Reading mutations in an antibody against an ACT domain-containing protein

The target is an ACT domain-containing protein from Flavobacteriaceae: MNEELSKVVVTLNNKKGIDGLLNTAERFGATQITNYEGIGGRPVFEFSIVAAKEDKFAAALKSEFVDVTAKK

The starting antibody Fv, with heavy (HC) and light (LC) chains each numbered sequentially, is: VH: EVQLVESGAEVKKPGASVKVSCKASGYTYKYYGIHWVRQAPGQRLEWMGWISFYFGNAKYSQKFQDRVTITRDTSASTAYMELSSLRSEDTAIYYCARPDNDYDDDDDDDDDEALEYWGQGTLVTVSS VL: QSALTQPASVSGSPGQSITISCTGTSSNIGNYDYVSWFQQHPGKAPKLMLYDVSKRPSGVSSRFSGSKSGNTASLTISGLQAEDEADYYCSSNTDDGRRVFGGGTKLTVL

Modelled complex:
């Protein structure tokens, strides 16, 4: 039982990045928990992901997007 | 052009609920949100909450979170705000609003997060 | 009541410049550049005049300008006209991603 889940919180600079973010999340099997407008009205998405994939997912987000926070 | 058209004025008694609708039309980027802002007579604007139209989840101000529910119907391009347990101090004009989220070109100015489009407002009167 | 503080009223004569202040905290104004300003005439919905402190939407006169210093944002209207007589609201986000408005300022021309 054995798959531990981790939560990754992602803030985008603007809404233009949403399609790209969702595509990246799909590639890593990350499931969207929620979204909202964060500080400045910027889109925020929270994902659940298998913990073993978290570091690779976070690295991909950092290479593709500006503001990434990974936390459980 | 984006237009937001709200439902008509309502008269309610204390303890009742009200549901205001906001129909969006015009070009709309897929991931837009609808905000709800109210204004009591002679008073300031108050942010009540927001809904992600595409995803369907909502976020509320702390003041209203126990009494407000924001929903949407994607087939009707319509958002709803329902306020329950009405009091006389809930007498106000209820606005829906959204940012300019036109994602059809490379111009960064089209991607602002400020509330550019507003409905005409719905007067809700709560009288005993 | 409001997390953002504005003067209740300001006044000016046609052709003059006036400034409306909007004071908050580091968490909603000082650390971020997301202040918006709205104009509201009686019986009308608010109209966005400025966003991101100083940017104007298409169709807004360059007589409207904005700035920020510390925890205080300012709206300046130059070349004041009778049509500028309205209520003015500032707005920003809080650290938790919710929006807040100022208490509003009634601008009287003459």
């Amino acid at each position: 039982m054995n798959e531990e889940l981790s939560k990754v919180v992602v803030t985008l600079n603007n809404k233009k990045g949403i399609d790209g973010l969702l595509n990246t999340a799909e590639r890593f099997g990350a499931t969207q928990i929620t979204n909202y407008e964060g500080i400045g009205g910027r889109p925020v998405f929270e994902f659940s992901i298998v913990a073993a994939k978290e570091d690779k997912f976070a690295a991909a987000l950092k290479s593709e997007f500006v503001d990434v926070t990974a936390k459980k | 052009e984006v237009q937001l058209v709200e439902s008509g004025a309502e008269v309610k008694k204390p303890g009742a609920s009200v549901k205001v609708s906001c129909k969006a039309s015009g070009y709309t980027y897929k991931y837009y949100g609808i905000h709800w802002v109210r204004q009591a007579p002679g008073q300031r604007l108050e942010w009540m909450g927001w809904i992600s139209f595409y995803f369907g989840n909502a976020k509320y101000s702390q003041k209203f979170q126990d009494r407000v529910t924001i929903t949407r119907d994607t087939s009707a391009s319509t958002a709803y705000m329902e306020l329950s347990s009405l009091r006389s101090e809930d007498t106000a004009i209820y606005y829906c609003a959204r940012p300019d989220n036109d994602y059809d070109d490379d111009d960064d100015d089209d991607d602002d997060e400020a509330l550019e489009y507003w409905g005409q407002g719905t007067l809700v009167t709560v009288s005993s | 009541q409001s997390a953002l503080t504005q003067p209740a009223s300001v006044s000016g004569s046609p052709g003059q410049s006036i400034t409306i202040s909007c004071t908050g905290t580091s968490s909603n104004i000082g650390n971020y550049d997301y202040v918006s300003w709205f104009q509201q005439h009686p019986g009308k919905a608010p109209k966005l005049m400025l966003y991101d402190v100083s940017k104007r939407p298409s169709g807004v006169s360059s007589r409207f300008s904005g700035s920020k210093s510390g925890n205080t944002a300012s709206l300046t209207i130059s070349g004041l006209q009778a049509e500028d007589e309205a209520d003015y609201y500032c707005s920003s986000n809080t650290d938790d991603g919710r929006r807040v408005f100022g208490g509003g300022t009634k601008l009287t021309v003459l």

Every structure and binding outcome here is a prediction from a modeled interface, not a measurement.

Say we engineer HC F55L and LC S27D into the starting design, our first parent. Is the prediction a gain, a loss, or no real change in binding?

Result: A loss. In the parent, HC Phe55 in CDR-H2 rests against target Leu22, Gln32, Asn35 and Phe45, while LC Ser27 makes no lasting contact. The candidate cannot be placed reliably, so its contacts are unknown. Leucine may be too small to replace the ring, though the two mutations cannot be separated.

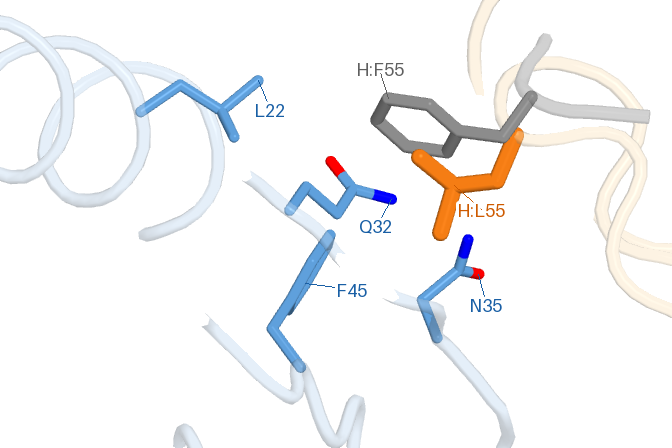
HC F55L on the parent's pose near target Leu22, Gln32, Asn35 and Phe45, with the old side chain gray, the new one orange and target residues blue. These views use one predicted model apiece and draw its polar contacts as dashes; some don't hold up in repeat predictions, and the text doesn't count them.

Is the antibody predicted to be a worse binder than the parent after HC W50N and HC N101Y?

Result: Yes, it is expected to bind worse. HC Trp50 in CDR-H2 lies along target strand residues Asn35, Tyr36 and Glu37 and hydrogen-bonds to Glu37. HC Asn101 in CDR-H3 only grazes target Lys15. No dependable pose emerges, but losing the broad indole ring is a plausible cause.

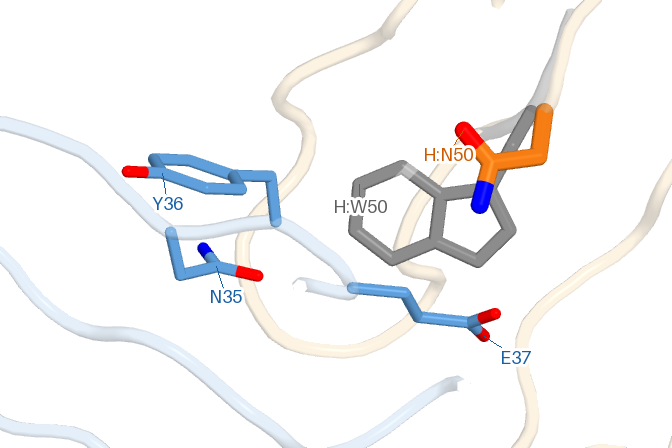
HC W50N on the parent's pose, beside target Asn35, Tyr36 and Glu37.

Consider HC Y29F with LC Y34M. Does the pair raise, lower, or preserve predicted binding?

Result: It lowers it. HC Tyr29 in CDR-H1 leans on target Lys15. LC Tyr34 in CDR-L1 covers target Ile39, Gly40 and Arg42 and hydrogen-bonds to Arg42. Both mutations remove a hydroxyl, and methionine also gives up the ring. Either could matter, and the candidate's placement is too uncertain to tell.

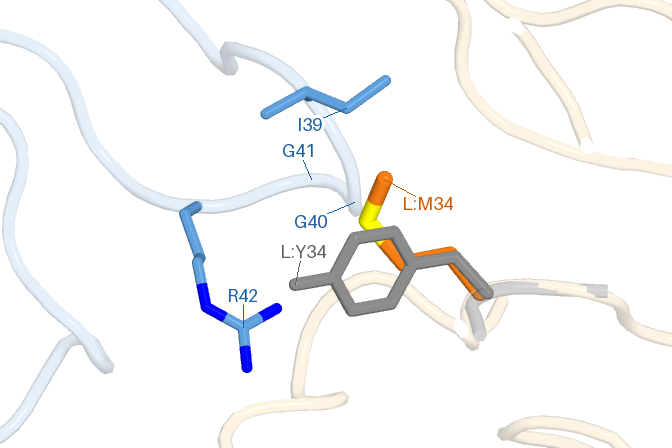
LC Y34M on the parent's pose, beside target Ile39, Gly40, Gly41 and Arg42.

What does HC W50Q do to modeled binding?

Result: It impairs binding, and the model finds no convincing pose. This mutation stands alone, so it shows that HC Trp50 matters. Glutamine can still donate a hydrogen bond, which suggests that the ring's shape and its packing along target Asn35 to Glu37 are what is missed.

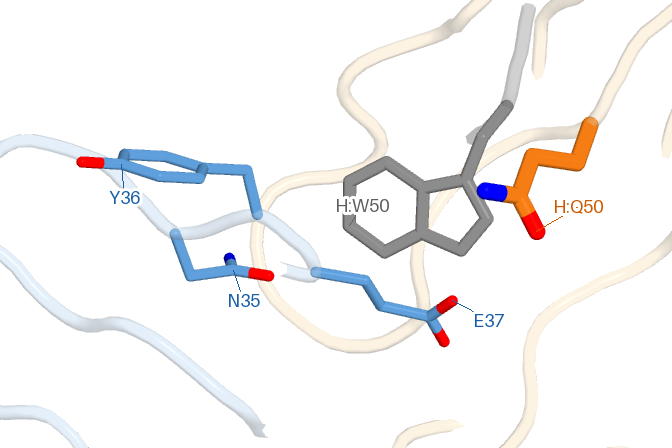
HC W50Q beside target Asn35, Tyr36 and Glu37.

Is the candidate with HC N101D and LC Y32G predicted to retain less affinity than the parent?

Result: Yes, it retains less. Aspartate adds a negative charge where HC Asn101 brushes target Lys15, which seems reasonable. Glycine, however, removes the CDR-L1 ring that sits against target Ile39 and may loosen the loop. With two mutations and no trustworthy pose, the cause stays open.

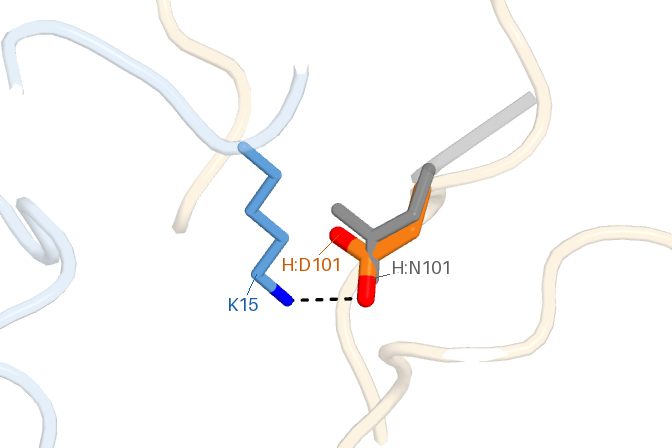
HC N101D beside target Lys15.

Is HC F55Q a predicted upgrade over the parent for binding?

Result: No, it is a downgrade. This single mutation puts a flexible, polar side chain where a ring spans target Leu22 on the helix and Phe45 on a strand. The new pose is unresolved, but the partly hydrophobic patch probably prefers phenylalanine's flat, nonpolar face.

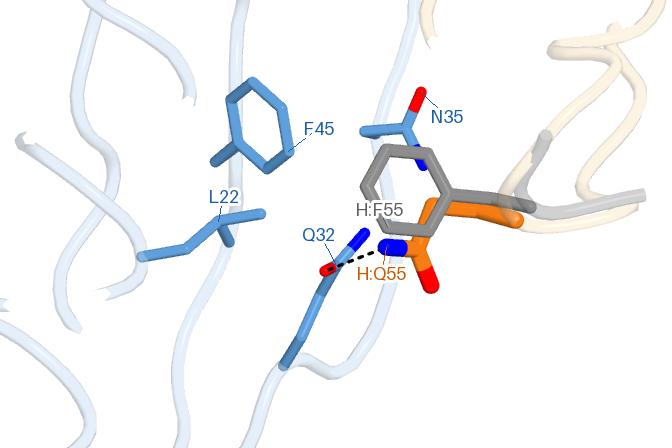
HC F55Q beside target Leu22, Gln32, Asn35 and Phe45.

Say we introduce HC F55V and HC Y103Q. Should we expect a gain, a loss, or no real change in binding?

Result: A predicted loss, again without a reliable pose. Valine is nonpolar but far shorter than HC Phe55, and glutamine removes the CDR-H3 ring that lies against target Lys16. Either may contribute, but as with leucine, hydrophobicity alone appears insufficient at HC position 55.

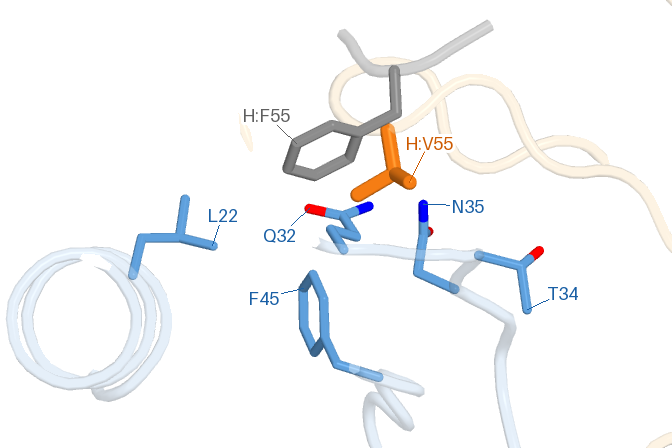
HC F55V on the parent's pose, beside target Leu22, Gln32, Thr34, Asn35 and Phe45.

Does HC K59E make the antibody a worse binder than the parent in the model?

Result: No, it is predicted to bind about the same, and the parent stays. HC Lys59 in CDR-H2 skims target Tyr36, and glutamate skims Asn35 and Tyr36. Reversing the charge probably matters little because neither side chain engages firmly.

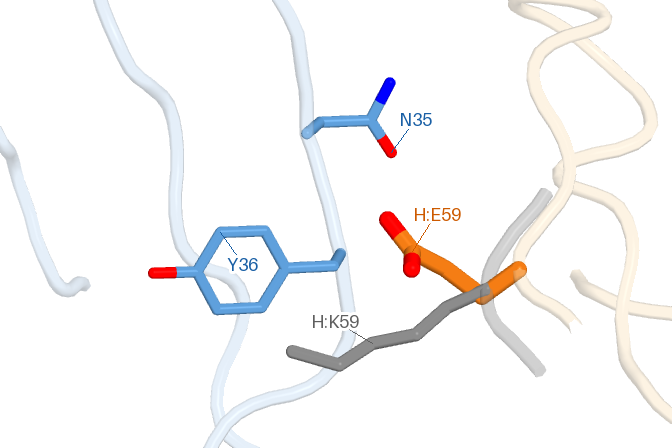
HC K59E beside target Asn35 and Tyr36.

Consider HC D108M with LC D95E. Does the pair raise, lower, or preserve predicted binding?

Result: It raises it, and this candidate becomes the parent. HC Asp108 in CDR-H3 has no steady partner, whereas methionine settles against target Asn13 and Asn14. In CDR-L3, the longer LC Glu95 extends a light touch on target Ile39 to Tyr36 and Gly38. The added reach may outweigh HC Tyr31 losing contact with target Leu22, but neither mutation can be credited alone.

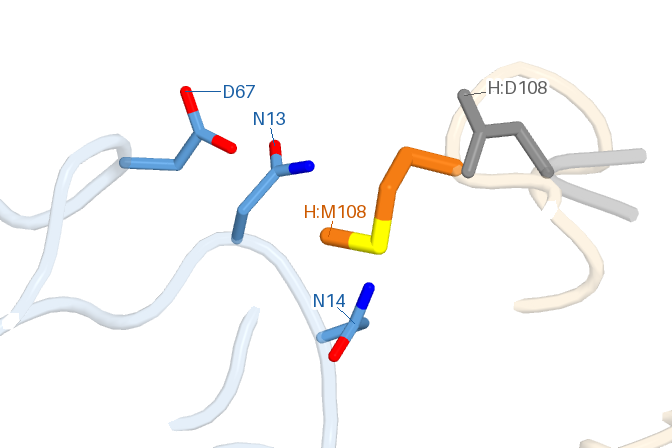
HC D108M near target Asn13, Asn14 and Asp67, with the earlier binder laid onto the new pose.

What do HC N101D and LC N93Q together do to modeled binding?

Result: They enhance it, and both are carried forward. LC Asn93 in CDR-L3 hydrogen-bonds to the backbone of target Gly38. Glutamine instead reaches the backbone of Gly40 and packs against Ile39, a plausible benefit of its extra length. HC Asp101 holds no steady contact here. Elsewhere, HC Lys59 gains a hydrogen bond to the target Glu37 backbone, and HC Met108 eases off target Asn14. The credit cannot be divided, but tolerance of Asp101 now points to LC Y32G as the likelier problem in the earlier pairing.

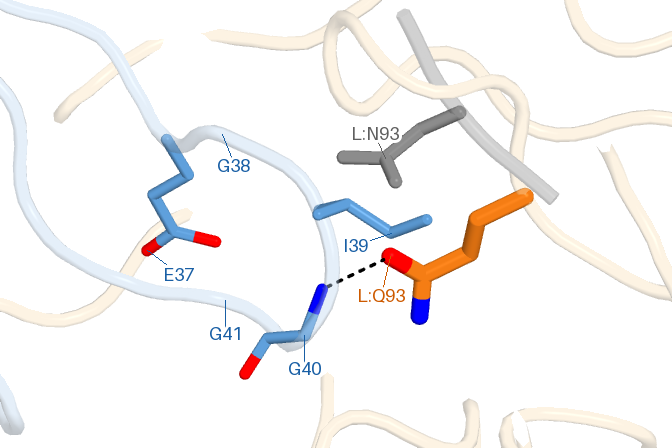
LC N93Q beside target Glu37, Gly38, Ile39, Gly40 and Gly41.

Is the candidate with HC F55H and HC D111K expected to retain less affinity than the parent?

Result: Yes, far less, and it has no credible pose. Histidine keeps a ring at HC position 55, but a smaller, more polar one. HC Asp111 in CDR-H3 lightly meets target Asn13, Asn14 and Gly40, and lysine there brings positive charge toward a region that includes target Lys15. Both mutations are suspects.

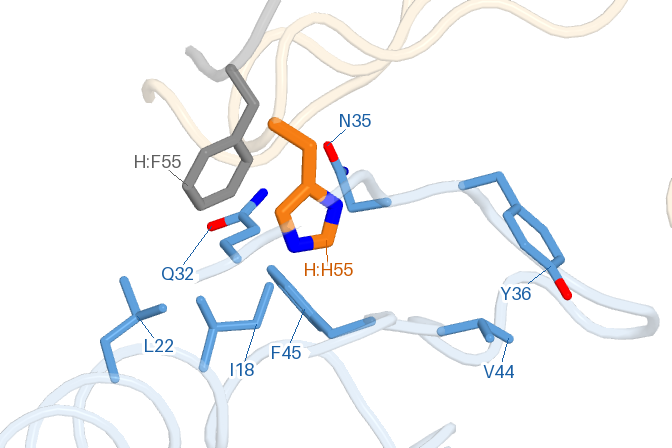
HC F55H on the parent's pose, among target Ile18, Leu22, Gln32, Asn35 and Phe45.

Is HC S52R with LC Y34M a predicted upgrade for binding?

Result: No, it is a large downgrade. Small HC Ser52 in CDR-H2 just reaches target Asn35, so arginine might crowd the strand. Methionine again replaces the ring over target Ile39 and Gly40. The model cannot settle on a pose, and the two effects remain entangled.

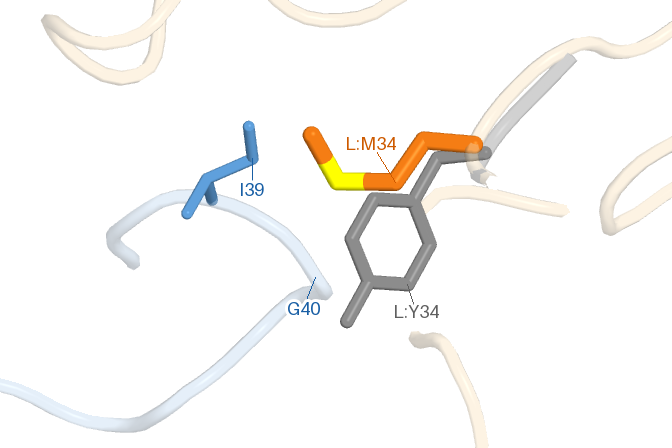
LC Y34M on the parent's pose, beside target Ile39 and Gly40.

Say we engineer in HC D106T and LC Y34G. Is the prediction a gain, a loss, or no real change in binding?

Result: A large loss, with no secure placement. HC Asp106 in CDR-H3 has only marginal contact with target Lys16, though its charge may help. Glycine strips away the whole LC Tyr34 side chain. Every candidate lacking this tyrosine has fared worse, suggesting that target Ile39 and Gly40 favor its flat ring, although it is never changed alone.

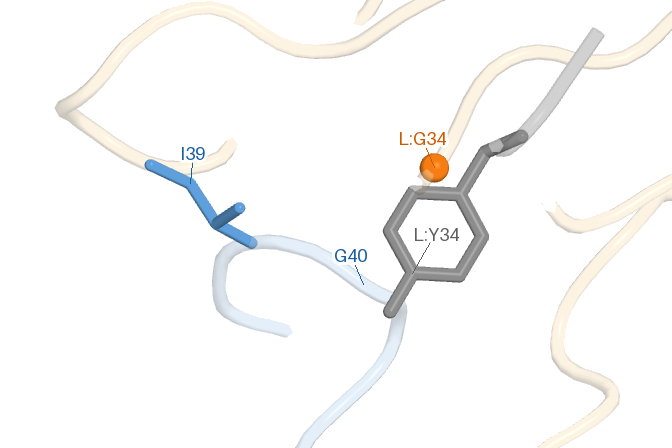
LC Y34G beside target Ile39 and Gly40.

Is the antibody predicted to be a worse binder than the parent after HC Y103W and LC D96N?

Result: Yes, it is expected to bind worse. HC Tyr103 lies against both target Lys15 and Lys16, while tryptophan keeps only Lys16. In CDR-L3, LC Asp96 grazes target Glu37, Gly38 and Ile39, while asparagine grazes only Glu37. Both footprints shrink, which may explain the decline.

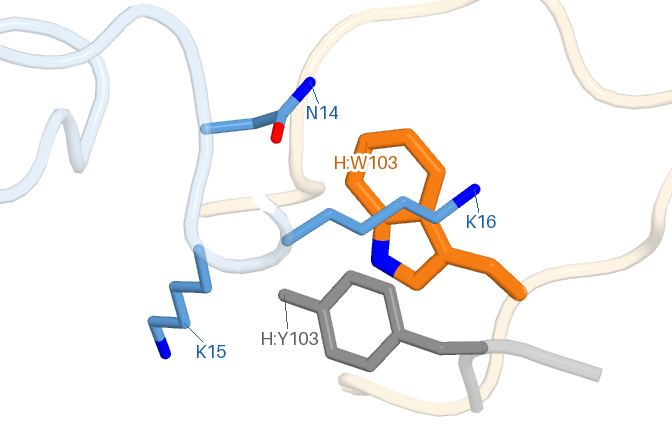
HC Y103W beside target Asn14, Lys15 and Lys16.

Consider HC Y29W with HC M108Q. Does the pair raise, lower, or preserve predicted binding?

Result: It roughly preserves it, and the parent is kept. Tryptophan still packs on target Lys15 but lacks HC Tyr29's hydrogen bond to that residue's backbone. Glutamine loses HC Met108's faint contact with target Asn14. Those contacts may be dispensable, unless the two mutations offset each other.

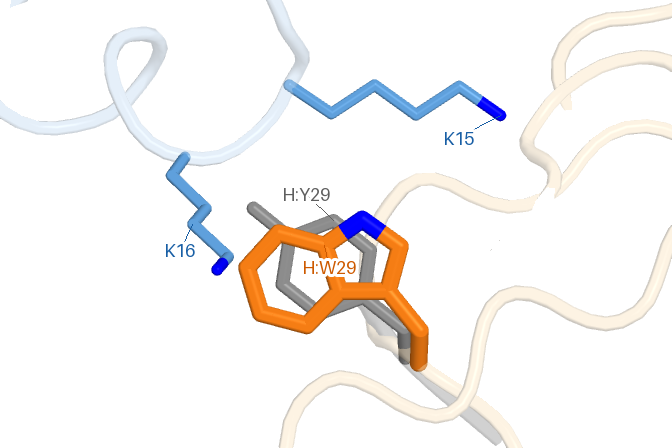
HC Y29W beside target Lys15 and Lys16.

What does HC P99R do to modeled binding?

Result: It greatly enhances binding, and the mutation is kept. HC Pro99, at the base of CDR-H3, has no stable target contact. Arginine reaches target Glu37 and Gly41 and forms a salt bridge with Glu37. HC His35 and HC Trp50 regain hydrogen bonds to Glu37, and Trp50 packs on target Asn35 again. HC Glu113 also stops sitting close to the like-charged Glu37.

There are costs: the arginine lies near positive target Lys15, HC Glu113 loses its salt bridge to that lysine, and HC Lys59 loses its backbone hydrogen bond. The gain belongs to this one mutation, most likely because it surrounds the Glu37 carboxylate with complementary partners.

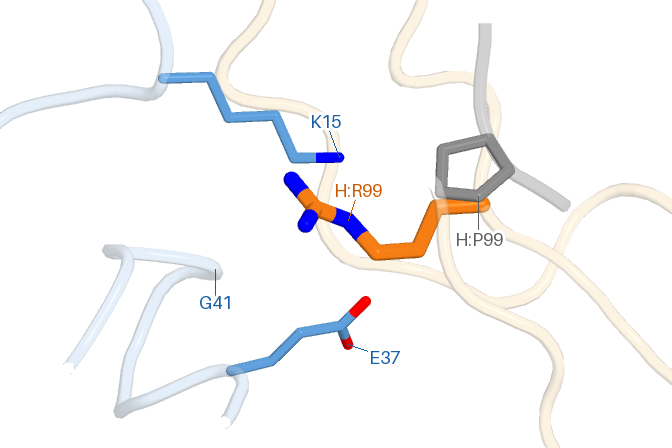
HC P99R beside target Lys15, Glu37 and Gly41.

This last candidate is the best overall, predicted to bind far better than the start, with moderate confidence in its interface. It carries HC P99R, N101D and D108M with LC N93Q and D95E: VH: EVQLVESGAEVKKPGASVKVSCKASGYTYKYYGIHWVRQAPGQRLEWMGWISFYFGNAKYSQKFQDRVTITRDTSASTAYMELSSLRSEDTAIYYCARRDDDYDDDDMDDDDEALEYWGQGTLVTVSS VL: QSALTQPASVSGSPGQSITISCTGTSSNIGNYDYVSWFQQHPGKAPKLMLYDVSKRPSGVSSRFSGSKSGNTASLTISGLQAEDEADYYCSSQTEDGRRVFGGGTKLTVL

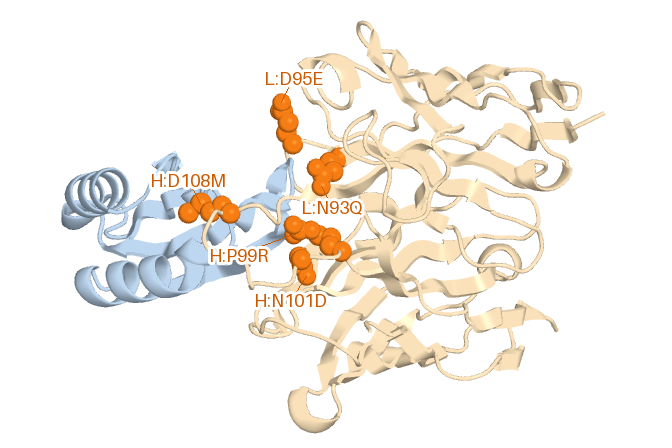
The final complex, with the target pale blue, the binder pale orange and side chains that differ from the start as orange spheres.

What does this target want from a binder? The predictions favor positive charge and hydrogen-bond donors around target Glu37, supplied by HC Arg99, LC Arg99, HC His35 and HC Trp50. They favor keeping tryptophan at HC 50 along the strand and phenylalanine at HC 55 over target Leu22 and Phe45. With less direct evidence, they favor LC Tyr32 and Tyr34 against target Ile39, and LC Gln93 reaching the Gly40 backbone.

On the target helix, the final model places HC Tyr29 and Tyr103 against Lys15, HC Tyr103 and Met108 against Lys16, and HC Tyr31 against Ile18 and Asp19. HC Asp101 now forms a salt bridge with Lys15. The predictions argue against smaller or more polar replacements for the central aromatic rings, and a larger ring brings no evident benefit at HC 29 or 103. The improved candidates all change positions that had little or no side-chain packing, while leaving those rings in place.